# Antibody edits against UPF0102 protein BVG79_00261

The target is UPF0102 protein BVG79_00261, from Rhodobacterales.

Target sequence: MTNGLRNTLQGAAAEDAVLRHYQALGANLLHRRWRGAGAEIDLILQHADLTLFVEVKSAPTFDRAAFALSPAQAQRIIRAADSYMAGRLQPTRLDLALVDGQGHVRVIENAFFI

Starting antibody Fv, with heavy chain (HC) and light chain (LC) each numbered sequentially: VH: QVQLQQSRAELARPGASVKMSCKASGYDFTRYIMQWVKQRPGQALEWIGYILSLGDIAKNNQKFKDKATLTADKSSSTAYMQLSSLTSDDSAVYYCARGPSQYGYWGQGTTLTVSS VL: DIVLTQSPAILSVTPGDSVSLSCRASQSIALLLHWYQQRSHESPRLLITYIVTLASGIPSRFSGNGSGTDFTLNINSVETEDFGMYFCQQTFDLPFTFGGGTKLEIK

Modelled complex:
């Protein structure tokens, strides 16, 4: 498998692994790759009354994946999440989901300002 | 049960340095940022910075960039803040806090007194 | 830096009263507004995150609302343990900042 094709498959596989992680915790998918306010949100989920906005980053290690979200990207995603909520006053959380080179998932809650 | 245990009160002289600790227990230390906050007597809270132990990502308030250094040790689940070049203005209670998140917690505070 | 202005500075009430505390931001901070309580001689504790999300263990008499730049913390039927300081914080942009606080005191 070439590096370019492998990287494409790893990105899609990373989002699927994260989705399965949240679904195992009882969350339901609302949107995938939702676009608004000039940004794309990888996953929007519902868990009980909580609306979850999730950005997925993958790298060989969790430490490296944590560096992949820039402050500028985080700001754009926050604005998109705010737009999605459209003034609704419902419980919300913004998570950073990290995927390592082995497909393991780690979630950092409320980490969009990294 | 989540707990943030801060190091005991410090008494220091002007010009010295101190290093405070915040030991986390009851949760995965790498899943949350740790904030540091200053509160002088009778005053509001002042944000110093945060650290994410995963990746050693630290962000400081520009006001404190030459005053406070934030580090973390994943193996001991402990966050540290070093304050340098102490003056009487550094006399305050310093808090570590996990989050904010639905499960945010605060340490008990470390009192620093700087006197000659 | 984003400035958060809390009002009133002091709010004197009798237990059982319902109250609202204001926090205004100098610019839009989207969803990233949080509320803390600090009782006398205690550490702060988180009450509400993301404008409306009640933190674990916080009684339902606390609620939040607002959007953009204007935010409110509501306490329905104040209890004696509610007296103390209340701070808002924004985490929309660095540096994170706190409001100056509102003191809730017994009348």
């Amino acid at each position: 498998m070439t590096n370019g094709l492998r990287n494409t498959l790893q990105g899609a596989a990373a989002e699927d692994a994260v989705l399965r992680h949240y679904q195992a915790l009882g969350a339901n998918l609302l949107h995938r790759r939702w676009r608004g306010a000039g940004a794309e949100i990888d996953l929007i989920l519902q868990h009980a009354d909580l609306t979850l906005f999730v950005e997925v980053k993958s790298a060989p290690t969790f430490d490296r994946a944590a560096f992949a979200l820039s402050p500028a990207q985080a700001q754009r995603i926050i604005r998109a999440a705010d737009s999605y909520m459209a003034g609704r006053l419902q419980p919300t959380r913004l998570d950073l989901a990290l995927v390592d080179g082995q497909g393991h998932v780690r979630v950092i809650e409320n980490a969009f300002f990294i | 049960q989540v707990q943030l245990q801060q190091s005991r009160a410090e008494l220091a002289r002007p010009g010295a340095s101190v290093k405070m600790s915040c030991k986390a227990s009851g949760y995965d230390f790498t899943r949350y940022i740790m904030q540091w906050v200053k509160q002088r007597p009778g005053q509001a809270l002042e944000w110093i910075g945060y650290i994410l132990s995963l990746g050693d990502i630290a962000k400081n308030n520009q006001k404190f960039k030459d005053k406070a250094t934030l580090t973390a040790d994943k193996s001991s689940s402990t966050a540290y803040m070093q304050l340098s070049s102490l003056t009487s203005d550094d006399s305050a209670v310093y808090y570590c806090a996990r989050g904010p998140s639905q499960y945010g917690y605060w340490g008990q505070g470390t009192t620093l007194t700087v006197s000659s | 830096d984003i400035v958060l202005t809390q009002s009133p500075a002091i709010l004197s009430v009798t237990p059982g009263d319902s109250v609202s505390l204001s926090c205004r931001a100098s610019q839009s901070i989207a969803l990233l507004l949080h509320w803390y309580q600090q009782r006398s001689h205690e550490s702060p504790r988180l009450l509400i995150t993301y404008i409306v999300t009640l933190a674990s263990g916080i009684p339902s008499r606390f609620s939040g609302n607002g959007s953009g730049t204007d935010f409110t913390l509501n306490i329905n039927s104040v209890e004696t343990e509610d007296f103390g300081m209340y701070f808002c914080q924004q985490t929309f942009d660095l540096p994170f900042t706190f409001g100056g606080g509102t003191k809730l005191e017994i009348k």

All structures and binding changes described here are predictions from a computer model, and none has been measured.

## LC CDR1 and the HC loops

What happens when the starting design, which serves as the template, receives LC L32Y in CDR1?

Result: The candidate is expected to be a much weaker binder. LC Leu32 rests against Ile78 on a target helix, and with tyrosine the model cannot place the antibody reliably. A rigid ring with a polar tip may suit this spot poorly, though there is no trustworthy structure to confirm it.

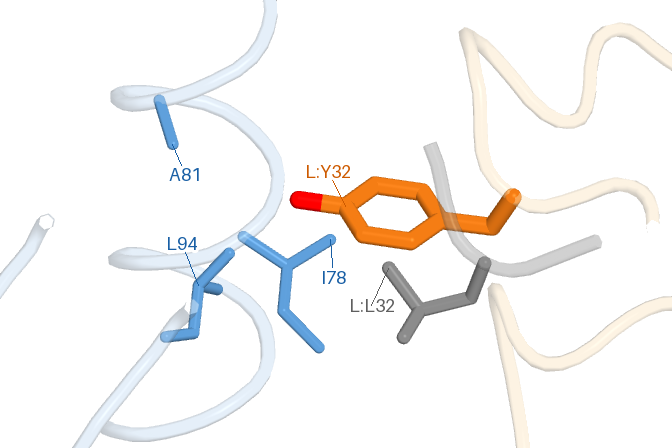
LC L32Y is shown near target Ile78, Ala81 and Leu94, with the old side chain in gray, the new one in orange and target residues in blue. The close-ups each come from a single predicted structure, whose polar contacts are dashed; some don't hold up in repeat predictions, and the text doesn't count them.

How does HC Q102P, in CDR3, compare with the template?

Result: It brings a predicted loss. HC Gln102 only grazes target Leu50, whereas the proline lies against target Asn110, and HC Pro100 gains contact with target Asn110 and Ala111. However, HC Tyr50 loses its hydrogen bond to the target Phe113 backbone, and HC Leu52 and Ile57 leave target Ile114. Proline restricts the backbone, so it may shift the fit at the expense of the hold on the target's C-terminal tail.

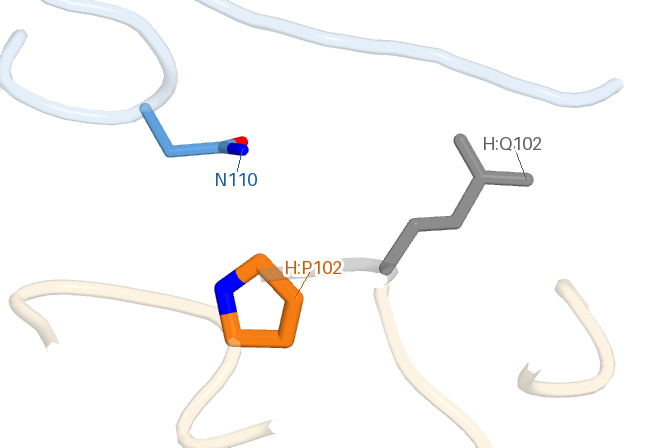
HC Q102P is shown beside target Asn110, with the old binder laid onto the new pose.

What does the neighboring edit HC S101H do?

Result: This candidate is expected to be a weaker binder. HC Ser101 makes only glancing contact with target Glu109 and Asn110, while histidine presses against both and hydrogen-bonds to Glu109. These contacts do not explain the loss, a reminder that an added hydrogen bond need not improve a design.

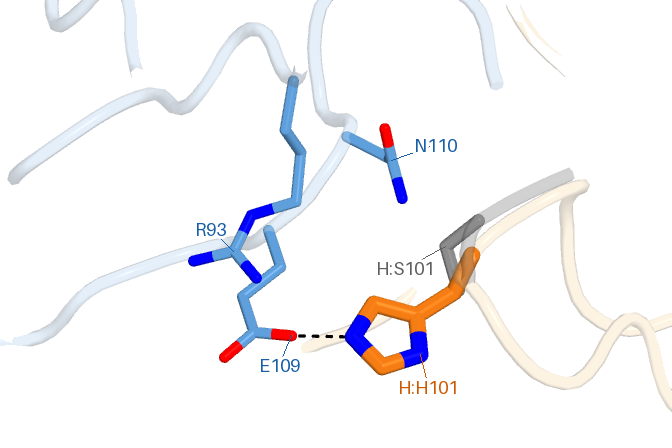
HC S101H is shown with target Arg93, Glu109 and Asn110.

Does HC L54I, in CDR2, change the prediction?

Result: Predicted binding stays about the same, so the template keeps leucine. Both side chains touch target Phe62 and Asp63, and isoleucine trades target Ile108 for Leu98. One hydrophobic contact seems to stand in for another.

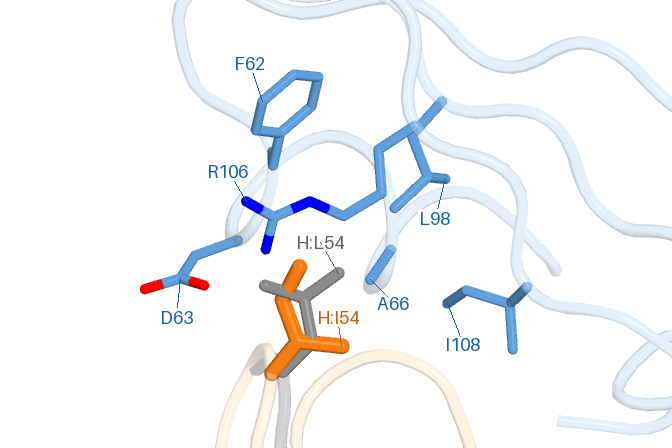
HC L54I is shown among target Phe62, Asp63, Ala66, Leu98, Arg106 and Ile108.

## LC CDR1 and CDR2

How does the template respond to LC T53L, in CDR2?

Result: The edit gives a predicted loss. LC Thr53 sits against target Pro91 and hydrogen-bonds to the backbone of target Thr92. Leucine keeps the Pro91 contact but has no hydroxyl to make the bond. That missing bond is the likely cost, and a new contact between HC Arg31 and target Arg106 does not make up for it.

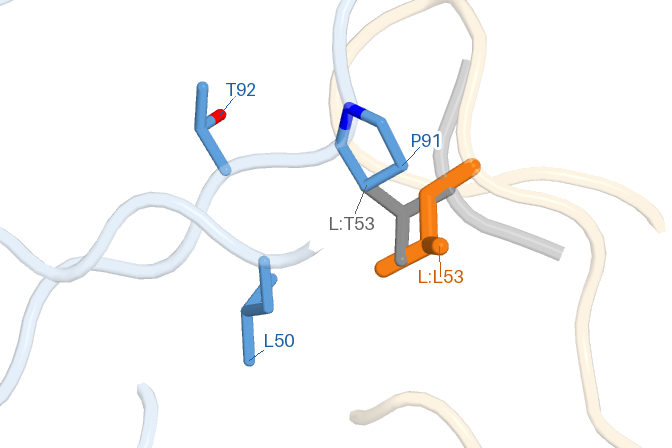
HC and LC numbering aside, this view shows LC T53L with target Leu50, Pro91 and Thr92.

What follows from LC Y50D, in the same loop?

Result: A large loss is predicted. LC Tyr50 lies across the target strand at Thr92, Arg93 and Leu94, and it both touches and hydrogen-bonds to target Asn110. With aspartate, the modelled complex is too uncertain to interpret. A short, charged side chain probably cannot replace the ring's broad surface, even with a target arginine nearby.

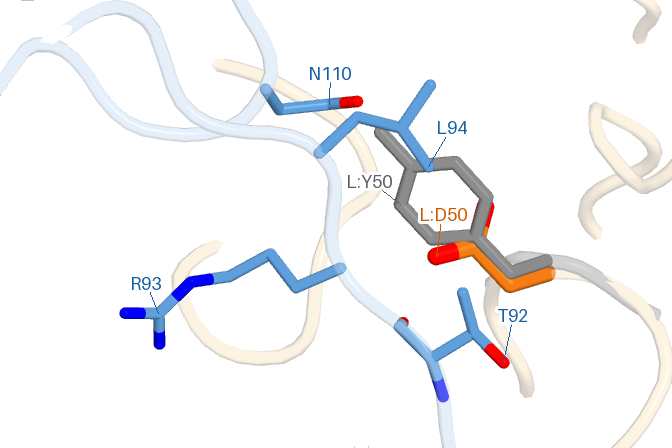
LC Y50D is shown with target Thr92, Arg93, Leu94 and Asn110, the variant laid onto the earlier design's pose.

Back in LC CDR1, how does L32M fare?

Result: The candidate is expected to be a stronger binder, and it becomes the template. Methionine keeps leucine's contact with target Ile78 and also reaches target Phe113. Nearby, LC Leu31 picks up target Thr92, while HC Leu52 loses target Ile114. A slender, flexible hydrophobic chain may settle between the helix and the tail in a way that the tyrosine ring cannot.

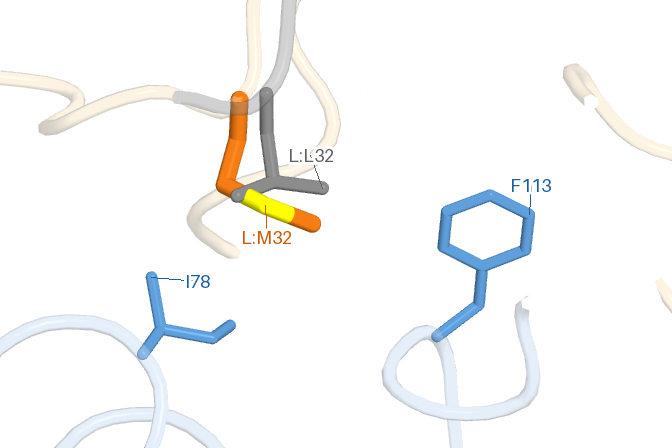
LC L32M is shown with target Ile78 and Phe113.

With LC Met32 in place, what is the effect of LC L31A?

Result: The model predicts a large loss. LC Leu31 spans target Asp82 on the helix and Thr92 on the strand, but alanine only brushes Asp82. Its methyl group is probably too short to fill the space between them.

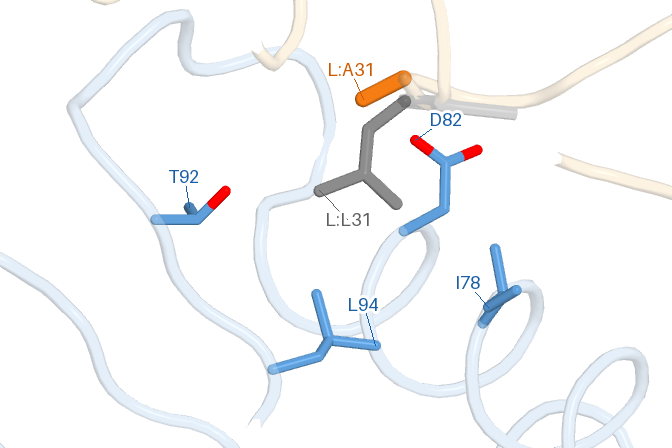
LC L31A is shown with target Ile78, Asp82, Thr92 and Leu94.

What about LC L31M at the same position?

Result: No clear change is predicted, and leucine stays. Methionine retains the contact with target Asp82 and touches Ala81 in place of Thr92. Taken with the alanine candidate, this suggests that the position needs hydrophobic bulk but allows some freedom in shape.

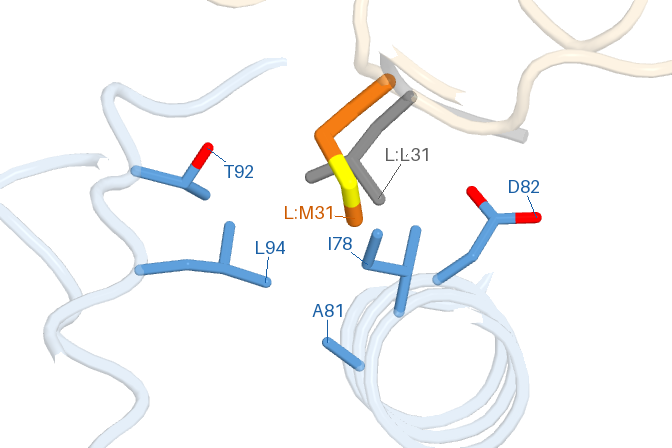
LC L31M is shown with target Ile78, Ala81, Asp82, Thr92 and Leu94.

How does LC V52T, in CDR2, compare?

Result: This candidate is expected to be a much weaker binder. LC Val52 nestles against Leu89 and Gln90 in a target loop, and the threonine version yields no dependable binding geometry. The two side chains are nearly the same shape, so the likely problem is a hydroxyl where a methyl group met a partly hydrophobic surface.

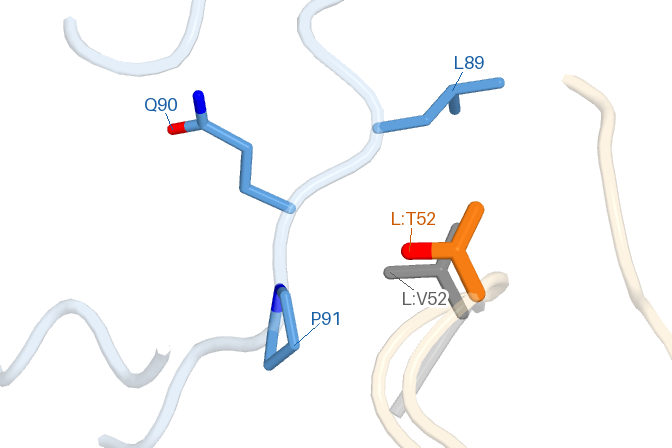
LC V52T is shown beside target Leu89, Gln90 and Pro91.

## HC CDR2 and LC CDR3

What does HC G55R, in CDR2, do to predicted binding?

Result: It causes a large predicted loss. HC Gly55 hydrogen-bonds through its backbone to target Asp63. Arginine lies against target Asp63 and Phe67, but makes neither that bond nor a salt bridge. The salt bridge from HC framework Lys74 to target Asp63 also disappears, along with the backbone bond between HC Arg31 and target Glu109 and the contact of HC Ile57 with target Ala66. The long, charged side chain appears to disturb an existing network around Asp63.

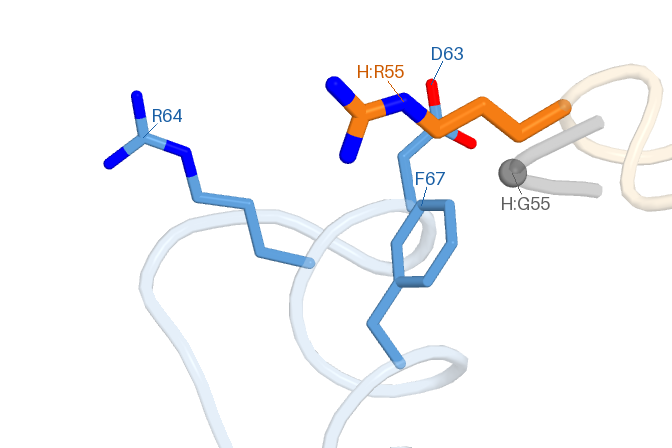
HC G55R is shown with target Asp63, Arg64 and Phe67.

And how does HC G55L fare?

Result: Predicted binding is essentially unchanged, so the template keeps glycine. Leucine gives up the backbone bond but contacts target Phe62, Asp63 and Leu98. Meanwhile HC Leu54 loses target Phe62, HC Ile57 loses target Ala66, and HC Tyr50 no longer bonds to the target Phe113 backbone. Gains and losses seem to cancel, which indicates that this position can accept a side chain.

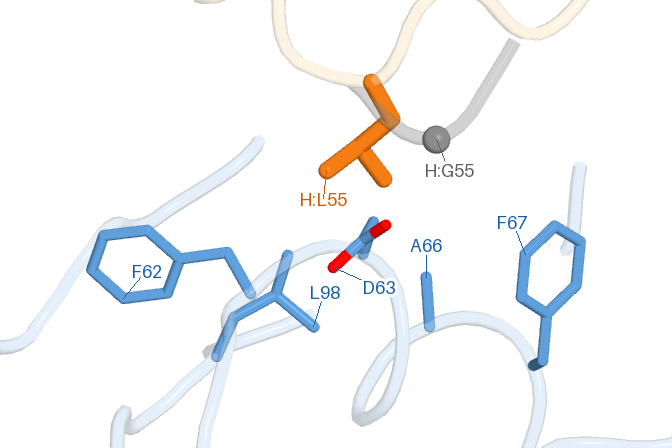
HC G55L is shown with target Phe62, Asp63, Ala66, Phe67 and Leu98.

In LC CDR3, what comes of T91D?

Result: The candidate is expected to be a weaker binder. LC Thr91 sits against target Phe113, which aspartate hardly reaches. LC Leu31 also loses target Thr92, and LC Tyr50 no longer lies snugly against target Asn110. A carboxylate is costly to remove from water, and it is probably a poor neighbor for this hydrophobic ring.

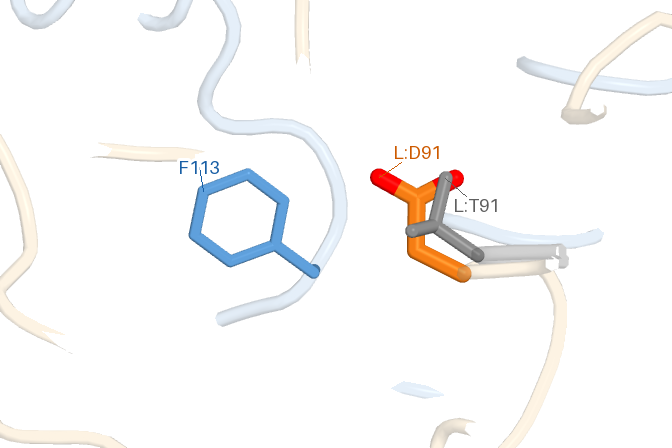
LC T91D is shown beside target Phe113.

Does LC D93E, in the same loop, make a difference?

Result: The prediction is about level with the template, which keeps aspartate. LC Asp93 hydrogen-bonds to target Gln75, while the longer glutamate only skims target Gln75 and Ile114. The salt bridge from HC Lys74 to target Asp63 and the contact of LC Thr91 with target Phe113 also drop out. Since so little changes overall, none of these looks indispensable in this candidate.

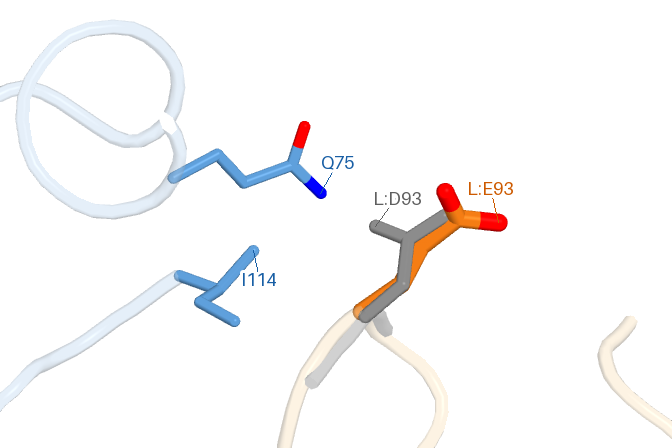
LC D93E is shown with target Gln75 and Ile114.

## HC CDR2 and CDR3

What is the outcome of HC Y50N, in CDR2?

Result: A large gain is predicted, and this candidate becomes the template. Like tyrosine, asparagine touches target Phe113 and hydrogen-bonds to its backbone. The differences lie elsewhere: HC Ile33 gains target Ala111 and Ile114, and HC Arg31 comes against target Arg106. HC Arg31 also loses its backbone bond with target Glu109, and HC Leu52 leaves target Ile108. The smaller side chain may let the target's tail settle closer to HC Ile33 while preserving the hydrogen bond to Phe113.

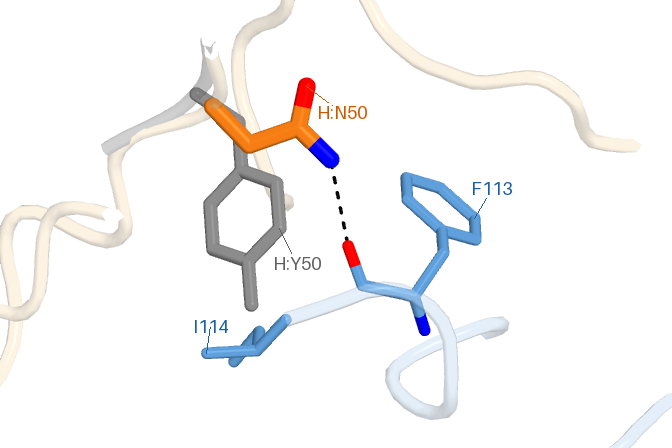
HC Y50N is shown with target Phe113 and Ile114.

With LC Met32 and HC Asn50 in the template, what does HC G99T in CDR3 do?

Result: It leaves predicted binding roughly where it is, and glycine stays. HC Gly99 has only a marginal contact with target Phe113. Threonine meets that residue more fully, and LC His34 joins it. However, HC Asn50 no longer rests against Phe113, and HC Ser101 pulls away from target Asn110. The edit seems to redistribute contacts without improving the fit.

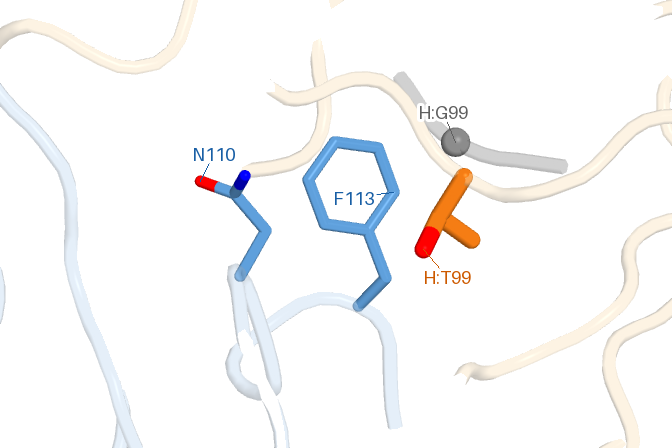
HC G99T is shown with target Asn110 and Phe113.

How does HC G55Y, in CDR2, compare with this template?

Result: The candidate is expected to be a weaker binder, so the edit is not kept. Tyrosine contacts target Phe62, Asp63 and Ala66, and a hydrogen bond to the Asp63 backbone replaces glycine's bond. HC Leu52 regains target Ile108, but HC Leu54 moves from target Phe62 to Arg106. HC Thr30 loses its hydrogen bond to Arg106, and HC Arg31 loses touch with it. The ring may displace useful neighbors, at a greater cost than leucine incurs on the earlier template.

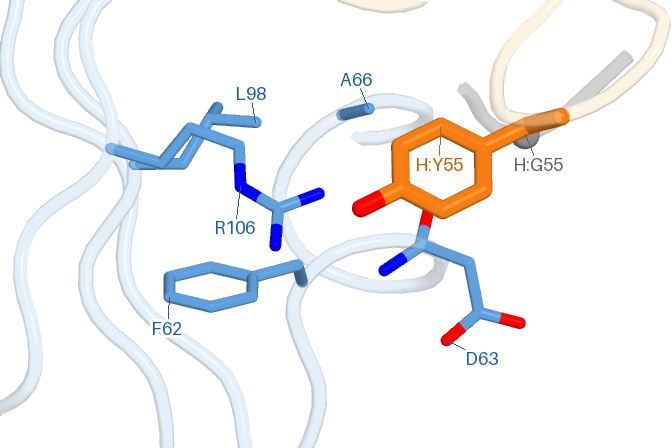
HC G55Y is shown with target Phe62, Asp63, Ala66, Leu98 and Arg106.

## The whole interface

The best design carries LC L32M and HC Y50N. It is expected to be a much stronger binder than the starting design, and its interface is modelled with confidence.

Final sequence: VH: QVQLQQSRAELARPGASVKMSCKASGYDFTRYIMQWVKQRPGQALEWIGNILSLGDIAKNNQKFKDKATLTADKSSSTAYMQLSSLTSDDSAVYYCARGPSQYGYWGQGTTLTVSS VL: DIVLTQSPAILSVTPGDSVSLSCRASQSIALMLHWYQQRSHESPRLLITYIVTLASGIPSRFSGNGSGTDFTLNINSVETEDFGMYFCQQTFDLPFTFGGGTKLEIK

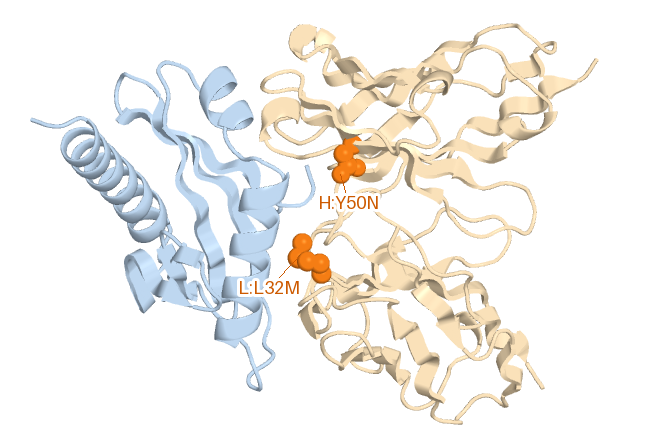
The final complex is shown with the target in pale blue, the binder in pale orange and the side chains that differ from the start as orange spheres.

The predictions favor a close, largely uncharged fit around the target's tail. Target Phe113 is surrounded by HC Ile33, Asn50 and Pro100 and by LC Thr91 and Phe96, while HC Ile33, Ile57 and Lys59 meet target Ile114. At HC 50, a compact side chain that bonds to the target backbone is preferred over tyrosine.

Along the target helix bearing Ile78 and Asp82, the predictions favor flexible methionine at LC 32 and leucine or methionine at LC 31. Met32 touches Ile78 but not Phe113 in the final model, so its extra reach may not be the whole reason for its advantage. Against target residues 89 to 94, the favored set is an aromatic Tyr50, a nonpolar Val52 and a hydrogen-bonding Thr53 on the LC. Near target Phe62 and Asp63, leucine or isoleucine suits HC 54, and glycine or leucine suits HC 55.

The predictions argue against aspartate at LC 50 or 91, alanine at LC 31, tyrosine at LC 32, threonine at LC 52 and leucine at LC 53. They also disfavor arginine or tyrosine at HC 55, histidine at HC 101 and proline at HC 102. Each of those HC edits adds local contacts yet brings a predicted loss, so a new contact is best judged by its effect on the whole interface.